Side chains at the interface of a minibinder and an SCP2 domain protein

The target was an SCP2 domain-containing protein from Paracoccaceae, or possibly one domain of it: MFDRLTETCGKGSAIAALAPDLHWDLMLQTGDNEYAIRIENGAVIAANAGPHVMPSWQTRLAAPTEEWAAFLEPVPGPGHHDIIALLRRGAMRFEGDLHPLMANLYYTKRMLASLRPEVAT

The starting design was a minibinder of 78 residues: PTLTLNKNRVETLEQEHDGKKLTFYIWLDEDDDEIGVAYKDNDRFLVYYVPLEEAEGKLIVEDFDGKEIVIEVDIEIQ

Folding the sequences together gives this model.
């Protein structure tokens, strides 16, 4: 699900340039699955599916797989398009150190949205 | 103080409330009609949206006990 982040947000990407000083160990949980995302200088350098042994993460975003799937649709519906909306509906939990997430909220939204398929007109 | 907001920018400020130093995150929502305000108190993360027409000279949110927190800021949209 998230392994393409190293391609869409890798070194030299436009998204990496949005937060060039960001170093962030992020865990994305989809139901029972966990994906370890490592960010260095704003670039996603690793996006590893589980299982994990003693994983190290600073921030965890957790939601059911169906909520992540709805968020990642090419044009998500209202209430499914914004991780803050998911949080407020109780569909997603924000856990751990939330400063890197909130201080870089724009980066985080763009990084996750980069996985959405392109929409043909 | 004046905060300049746009869709690329989250402002951070610290303010004491009830003897605690709280860090507030302030941003413009995706529809450009509300100001998002978030902060963490112990293990609880609180998020409020304030309509732009109510954000004149201050932002008013609540602590977990329902007490008012007043953040005195001028908001500029860029």
């Amino acid at each position: 699900m998230f392994d393409r982040l190293t391609e869409t947000c890798g070194k030299g990407s436009a998204i990496a340039a949005l937060a060039p000083d960001l170093h962030w160990d992020l865990m994305l949980q989809t139901g029972d699955n966990e994906y370890a995302i490592r960010i260095e200088n704003g670039a996603v350098i690793a996006a590893n599916a589980g299982p994990h042994v003693m994983p190290s993460w600073q921030t965890r975003l957790a939601a059911p797989t169906e909520e992540w799937a709805a968020f990642l649709e090419p044009v998500p519906g209202p209430g499914h398009h914004d991780i803050i909306a998911l949080l407020r509906r109780g569909a997603m939990r924000f856990e751990g150190d939330l400063h890197p997430l909130m201080a870089n909220l724009y980066y985080t939204k763009r990084m996750l949205a980069s996985l959405r398929p392109e929409v043909a007109t | 103080p004046t905060l300049t907001l746009n869709k690329n920018r989250v402002e951070t400020l610290e303010q004491e409330h009830d003897g605690k130093k709280l860090t507030f995150y302030i941003w413009l929502d995706e529809d450009d009609d509300e100001i998002g305000v978030a902060y963490k108190d112990n293990d609880r993360f609180l998020v409020y949206y304030v309509p732009l027409e109510e954000a004149e000279g201050k932002l008013i949110v609540e602590d977990f006990d329902g007490k008012e927190i007043v953040i005195e800021v001028d908001i500029e949209i860029q």

The site on the target was mostly helical. Helices supplied I84, L87, R88, L98, H99, M102, A103, L105, Y106 and K109, a strand supplied F94, and loops supplied H81, D82 and G96. Nothing was measured in a laboratory: every structure was predicted, and every effect was judged by the model's score for the interface.

The starting binder met this site with aromatic side chains on its strands. Its F45 lay against target L87, F94, L98 and M102, its W27 against M102 and L105, and its Y49 against I84 and R88. Binder Y25 touched target H99 and M102 and formed a hydrogen bond to the histidine, while binder V47 touched target R88. Binder N8 and K40 made hydrogen bonds to target R110 and the G96 backbone, respectively. Binder E30 formed a salt bridge with target K109 but also sat near the like charge of target D82. This binder served as the first working design, and a variant replaced the working design only by outscoring it.

The substitution V10T left predicted binding essentially unchanged. The valine, in a binder loop, had only grazed target M102, A103, L105 and Y106. Threonine, similar in size but with a hydroxyl in place of a methyl, made a hydrogen bond to the backbone of M102. A polar group gives up water to form such a bond, which may explain the lack of net gain. The starting design was kept.

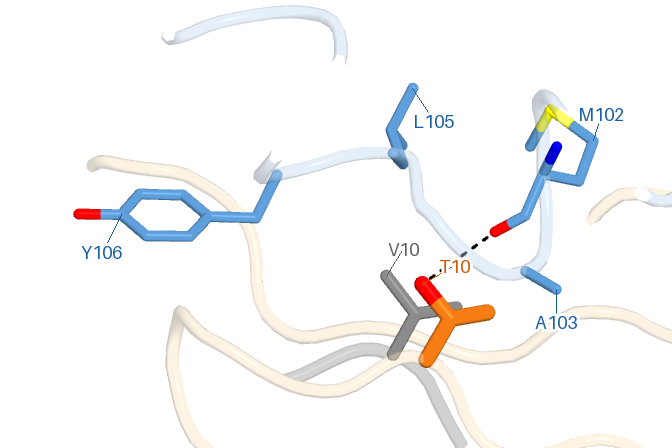
V10T is shown with the old side chain in gray, the new one in orange, and target M102, A103, L105 and Y106 in blue. These views use one predicted model apiece and draw its polar contacts as dashes; only those that persist from model to model count as bonds in the text.

With V10W, predicted binding was greatly reduced. The model could no longer place the binder with confidence, so there were no reliable new contacts to read. A plausible inference was that a space suited to valine or threonine could not hold an indole ring. The variant was dropped.

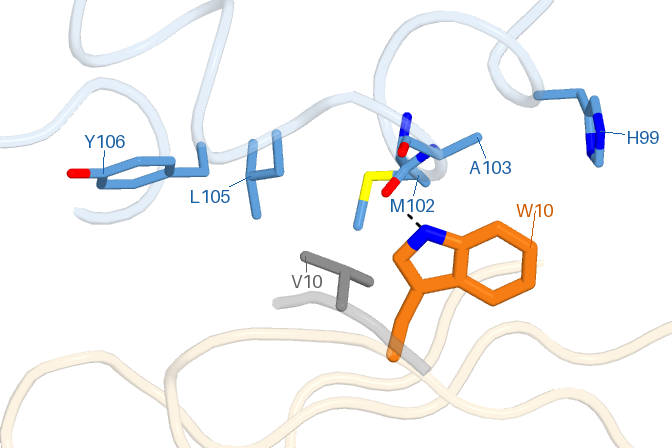
V10W is shown beside target H99, M102, A103, L105 and Y106.

The variant N8E/V10T/F64A was superior by the score and became the working design. Binder loop position 8 exchanged its hydrogen bond to target R110 for packing against target Y106. Binder T10 again bonded to the backbone of target M102, and now also rested against M102 and A103. Position 64, in another binder loop, had no lasting contact with the target before or after. The loop bearing E8 and T10 may have seated better, but V10T alone had been neutral and the other substitutions were not isolated, so none could be given the credit.

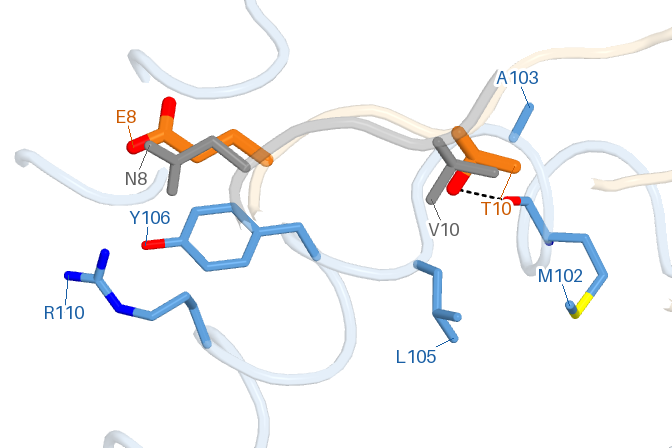
V10T and N8E are shown with target M102, A103, L105, Y106 and R110.

K7L/W27A/Y49E was far less likely to bind, by the model, and was discarded. No dependable arrangement of the complex emerged. Binder K7 had only brushed target Y106, whereas W27 had covered target M102 and L105, and Y49 had covered I84 and R88. Removing both rings probably stripped away much of the nonpolar contact, although the loss could not be divided among the substitutions.

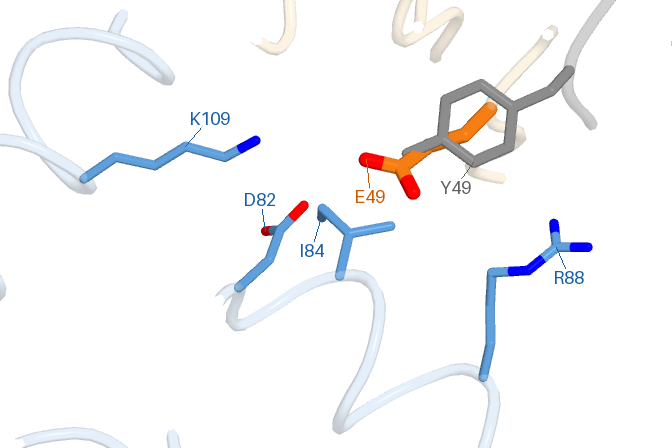
Y49E is shown with target D82, I84, R88 and K109.

F45W reduced predicted binding. On the binder's fifth strand, phenylalanine had reached target L87, F94, L98 and M102, while tryptophan kept only L98 and M102. The larger ring thus touched less of the hydrophobic patch, suggesting that shape mattered more here than bulk. F45 was retained.

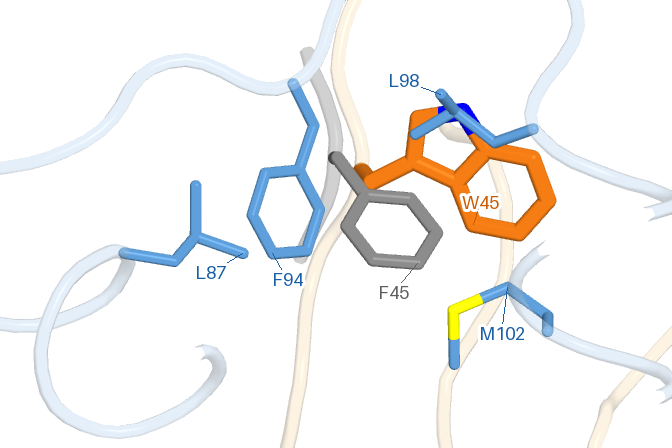
F45W is shown among target L87, F94, L98 and M102.

K58R made no appreciable difference to the score. This position on the binder's sixth strand held no persistent contact with the target as either lysine or arginine, and the positive charge was conserved. The substitution was not carried forward.

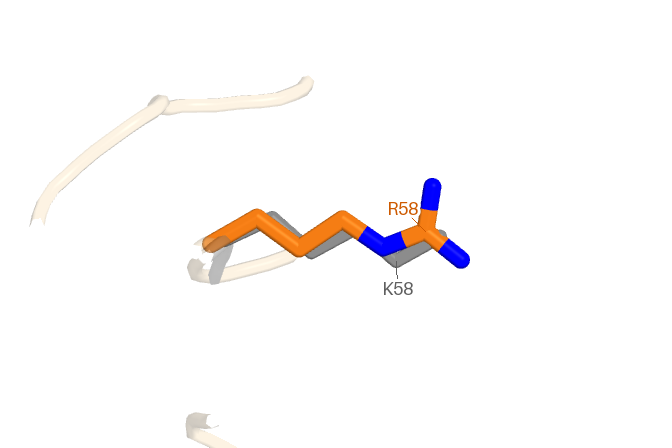
K58R is shown, with no target residue near enough to draw.

Y39F improved predicted binding and joined the working design. It removed a hydroxyl on the binder's fourth strand, where neither ring steadily touched the target. Elsewhere, binder E30 gained a hydrogen bond to target H81. A small adjustment within the binder might have been responsible, but the contacts at position 39 did not explain the gain.

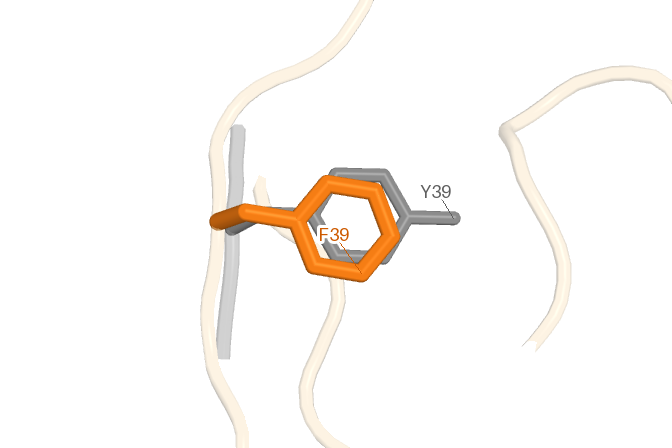
Y39F is shown, with no target residue close enough to appear.

After K7P, predicted binding was about the same. Proline skimmed target Y106 just as lysine had. The binder loop apparently tolerated both the loss of a charge and a more restricted backbone at this peripheral position. The working design kept K7.

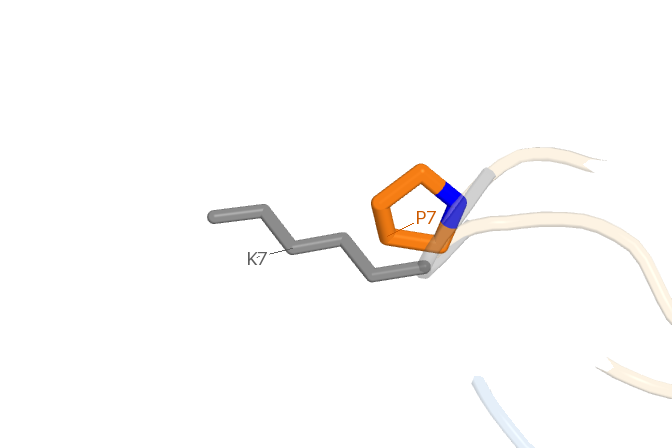
K7P is shown without target residues, none being close enough.

F45N was far inferior by the score and was set aside. In the current working design, binder F45 lay against target L87, L98 and M102, and asparagine reached only L98. A short polar amide was probably a poor cover for leucine and methionine, whose side chains offer it little hydrogen bonding in return for lost water.

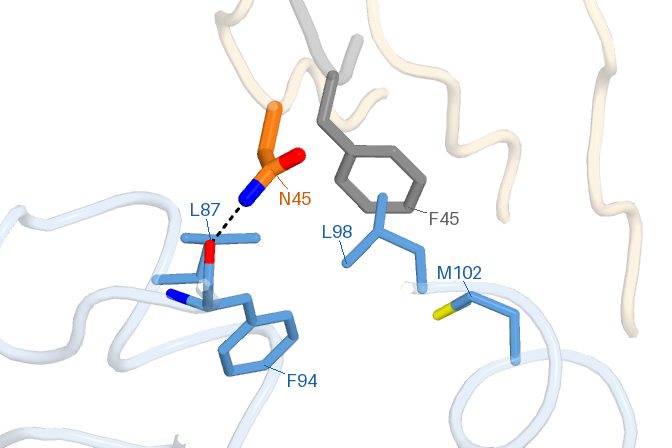
F45N is shown among target L87, F94, L98 and M102.

F45W, now made in the design carrying F39, sharply reduced predicted binding. Tryptophan kept target L98 and M102 and reached H99, but lost L87. In addition, binder E30 lost its hydrogen bond to target H81, and binder D29 came near the like charge of target D82. These more distant changes suggested that the bulky ring shifted the way the binder sat. Phenylalanine again stayed.

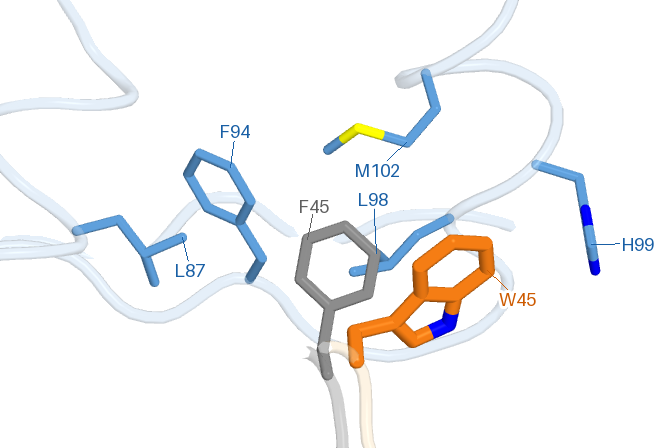
F45W is shown with target L87, F94, L98, H99 and M102.

T12I made the binder more likely to bind, by the model, and was carried forward. Threonine on the binder's second strand had made no stable contact, whereas isoleucine lightly touched target H99 and A103. The larger, nonpolar side chain may have extended the edge of the interface, though such slight contact was only a partial explanation. The hydrogen bond from binder E30 to target H81 disappeared, so a better score did not require it.

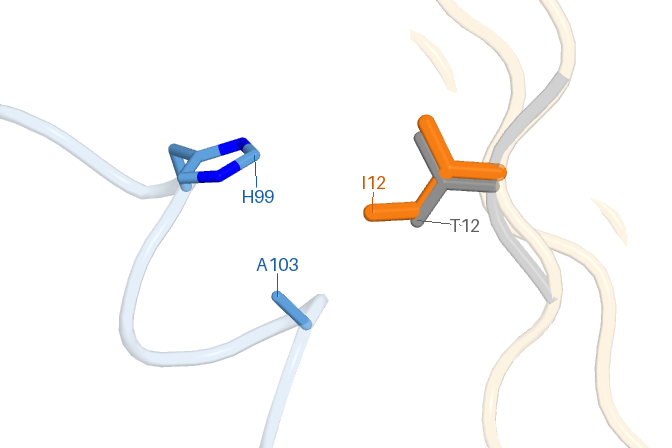
T12I is shown next to target H99 and A103.

The variant R9K/Y49Q/E56L scored about level with the working design and was not adopted. Binder loop positions 9 and 56 had no regular contact with the target in either form. On the fifth strand, Y49 had leaned on target I84 and R88; glutamine gave up I84, stayed against R88 and added a hydrogen bond to it. The polar contact may have offset the lost packing, although effects of the accompanying substitutions could not be excluded.

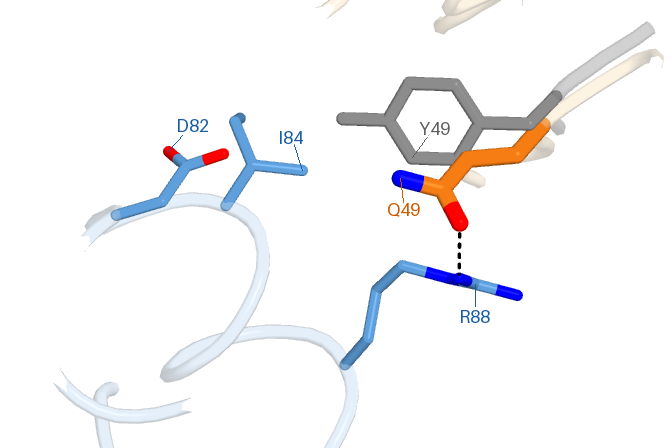
Y49Q is shown with target D82, I84 and R88.

For K7P/T10P/Y49Q, predicted binding was greatly reduced, and the working design stood. Binder P7 still brushed target Y106, and Q49 again bonded to target R88. Binder P10 lost the hydrogen bond to the target M102 backbone and only grazed M102, A103 and L105, while binder D29 approached target D82. Since K7P and Y49Q had each appeared in neutral variants, suspicion fell on T10P or on the combination. Valine had also lacked the hydrogen bond at no cost, so proline's constraint on the loop seemed a likelier cause than the missing bond alone.

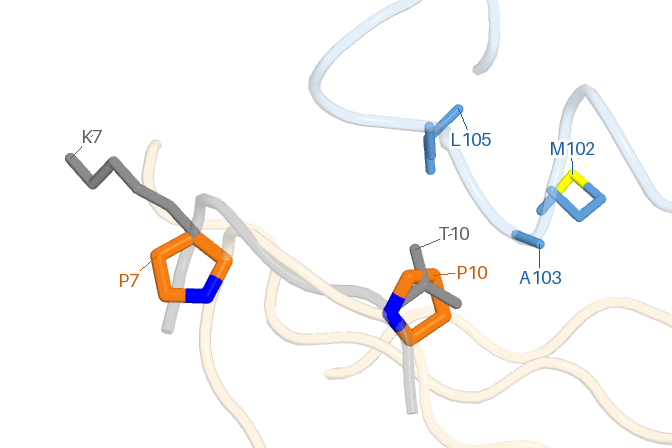
T10P and K7P are shown with target M102, A103 and L105.

E8Q/T10K/F45I was much less likely to bind, by the model, and was rejected. Its placement on the target was too uncertain to interpret. All the replaced residues had been in contact: binder E8 with target Y106, T10 with M102 and A103, and F45 with L87, F94, L98 and M102. A long lysine may have crowded position 10, and isoleucine may have failed to fill the place of the ring, but these effects were not separated.

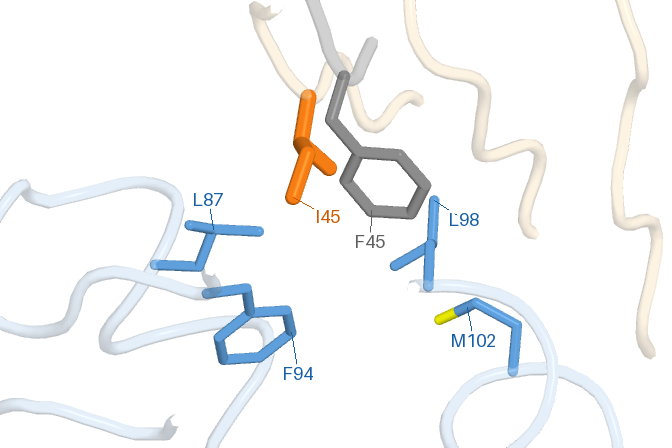
F45I is shown among target L87, F94, L98 and M102.

K21T left predicted binding effectively unchanged. Neither residue at this position on the binder's third strand engaged the target consistently, so there was probably little at the interface to gain or lose. K21 remained.

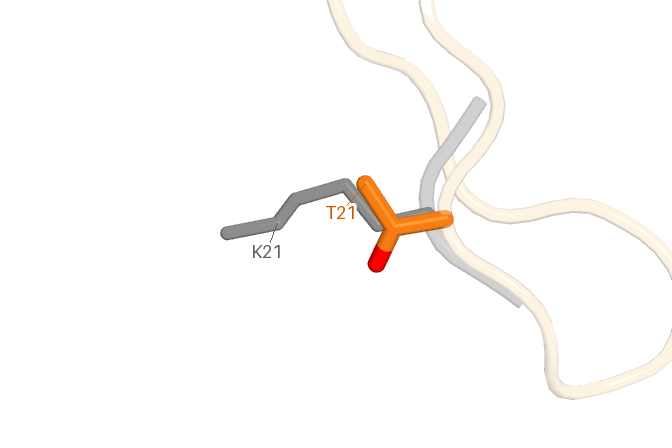
K21T is shown, with no target residue within drawing range.

Y49Q on its own also scored about the same as the working design, which kept its tyrosine. Glutamine again traded packing against target I84 for a hydrogen bond to R88 while still lying against that arginine, supporting the idea of an even exchange. Binder D29 moved near target D82 here too, so that pairing of like charges was unlikely to account by itself for the large losses it had accompanied earlier.

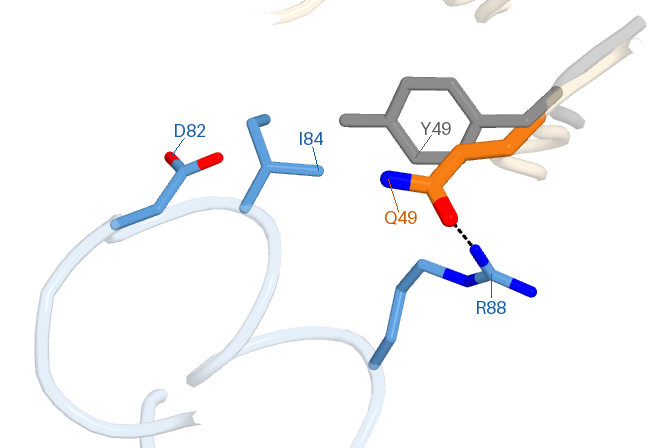
Y49Q is shown beside target D82, I84 and R88.

The best design overall carried N8E/V10T/T12I/Y39F/F64A. It was far superior to the start by the score, and its interface was predicted with confidence. Its sequence was: PTLTLNKERTEILEQEHDGKKLTFYIWLDEDDDEIGVAFKDNDRFLVYYVPLEEAEGKLIVEDADGKEIVIEVDIEIQ

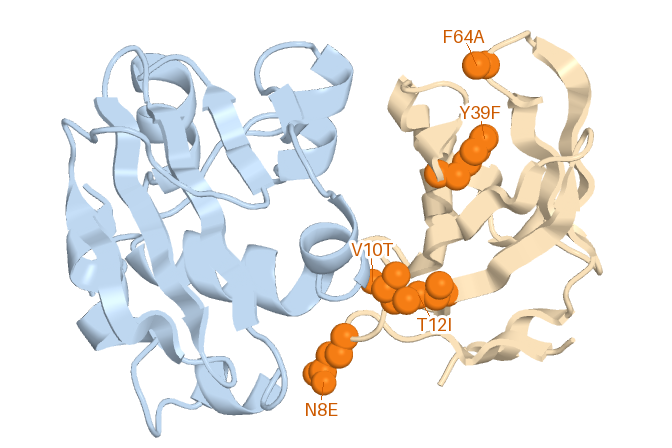
The whole final complex is shown with the target in pale blue, the binder in pale orange, and the side chains that differ from the start as orange spheres.

Against this target, the predictions favored an aromatic binder face over the hydrophobic surface around target M102. The clearest preference was for phenylalanine at binder position 45, against target L87, F94, L98 and M102. Binder Y25 on target H99 and M102, W27 on I84, M102 and L105, and the salt bridge from E30 to K109 also formed part of the final interface, though none was tested alone. Binder position 49 accepted either tyrosine or glutamine against target R88.

Around that core, the predictions favored a small residue at binder position 10, with threonine reaching the target M102 backbone, and isoleucine at position 12 near target H99 and A103. Binder E8, against target Y106, was favored as part of a set with T10 and A64, and F39 was preferred to tyrosine without steady contact of its own. The predictions argued against a larger ring or a small polar residue at position 45 and against tryptophan at position 10. With less certainty, because the evidence came from combined substitutions, they also argued against proline or lysine at position 10 and against removing the rings of W27 and Y49 together.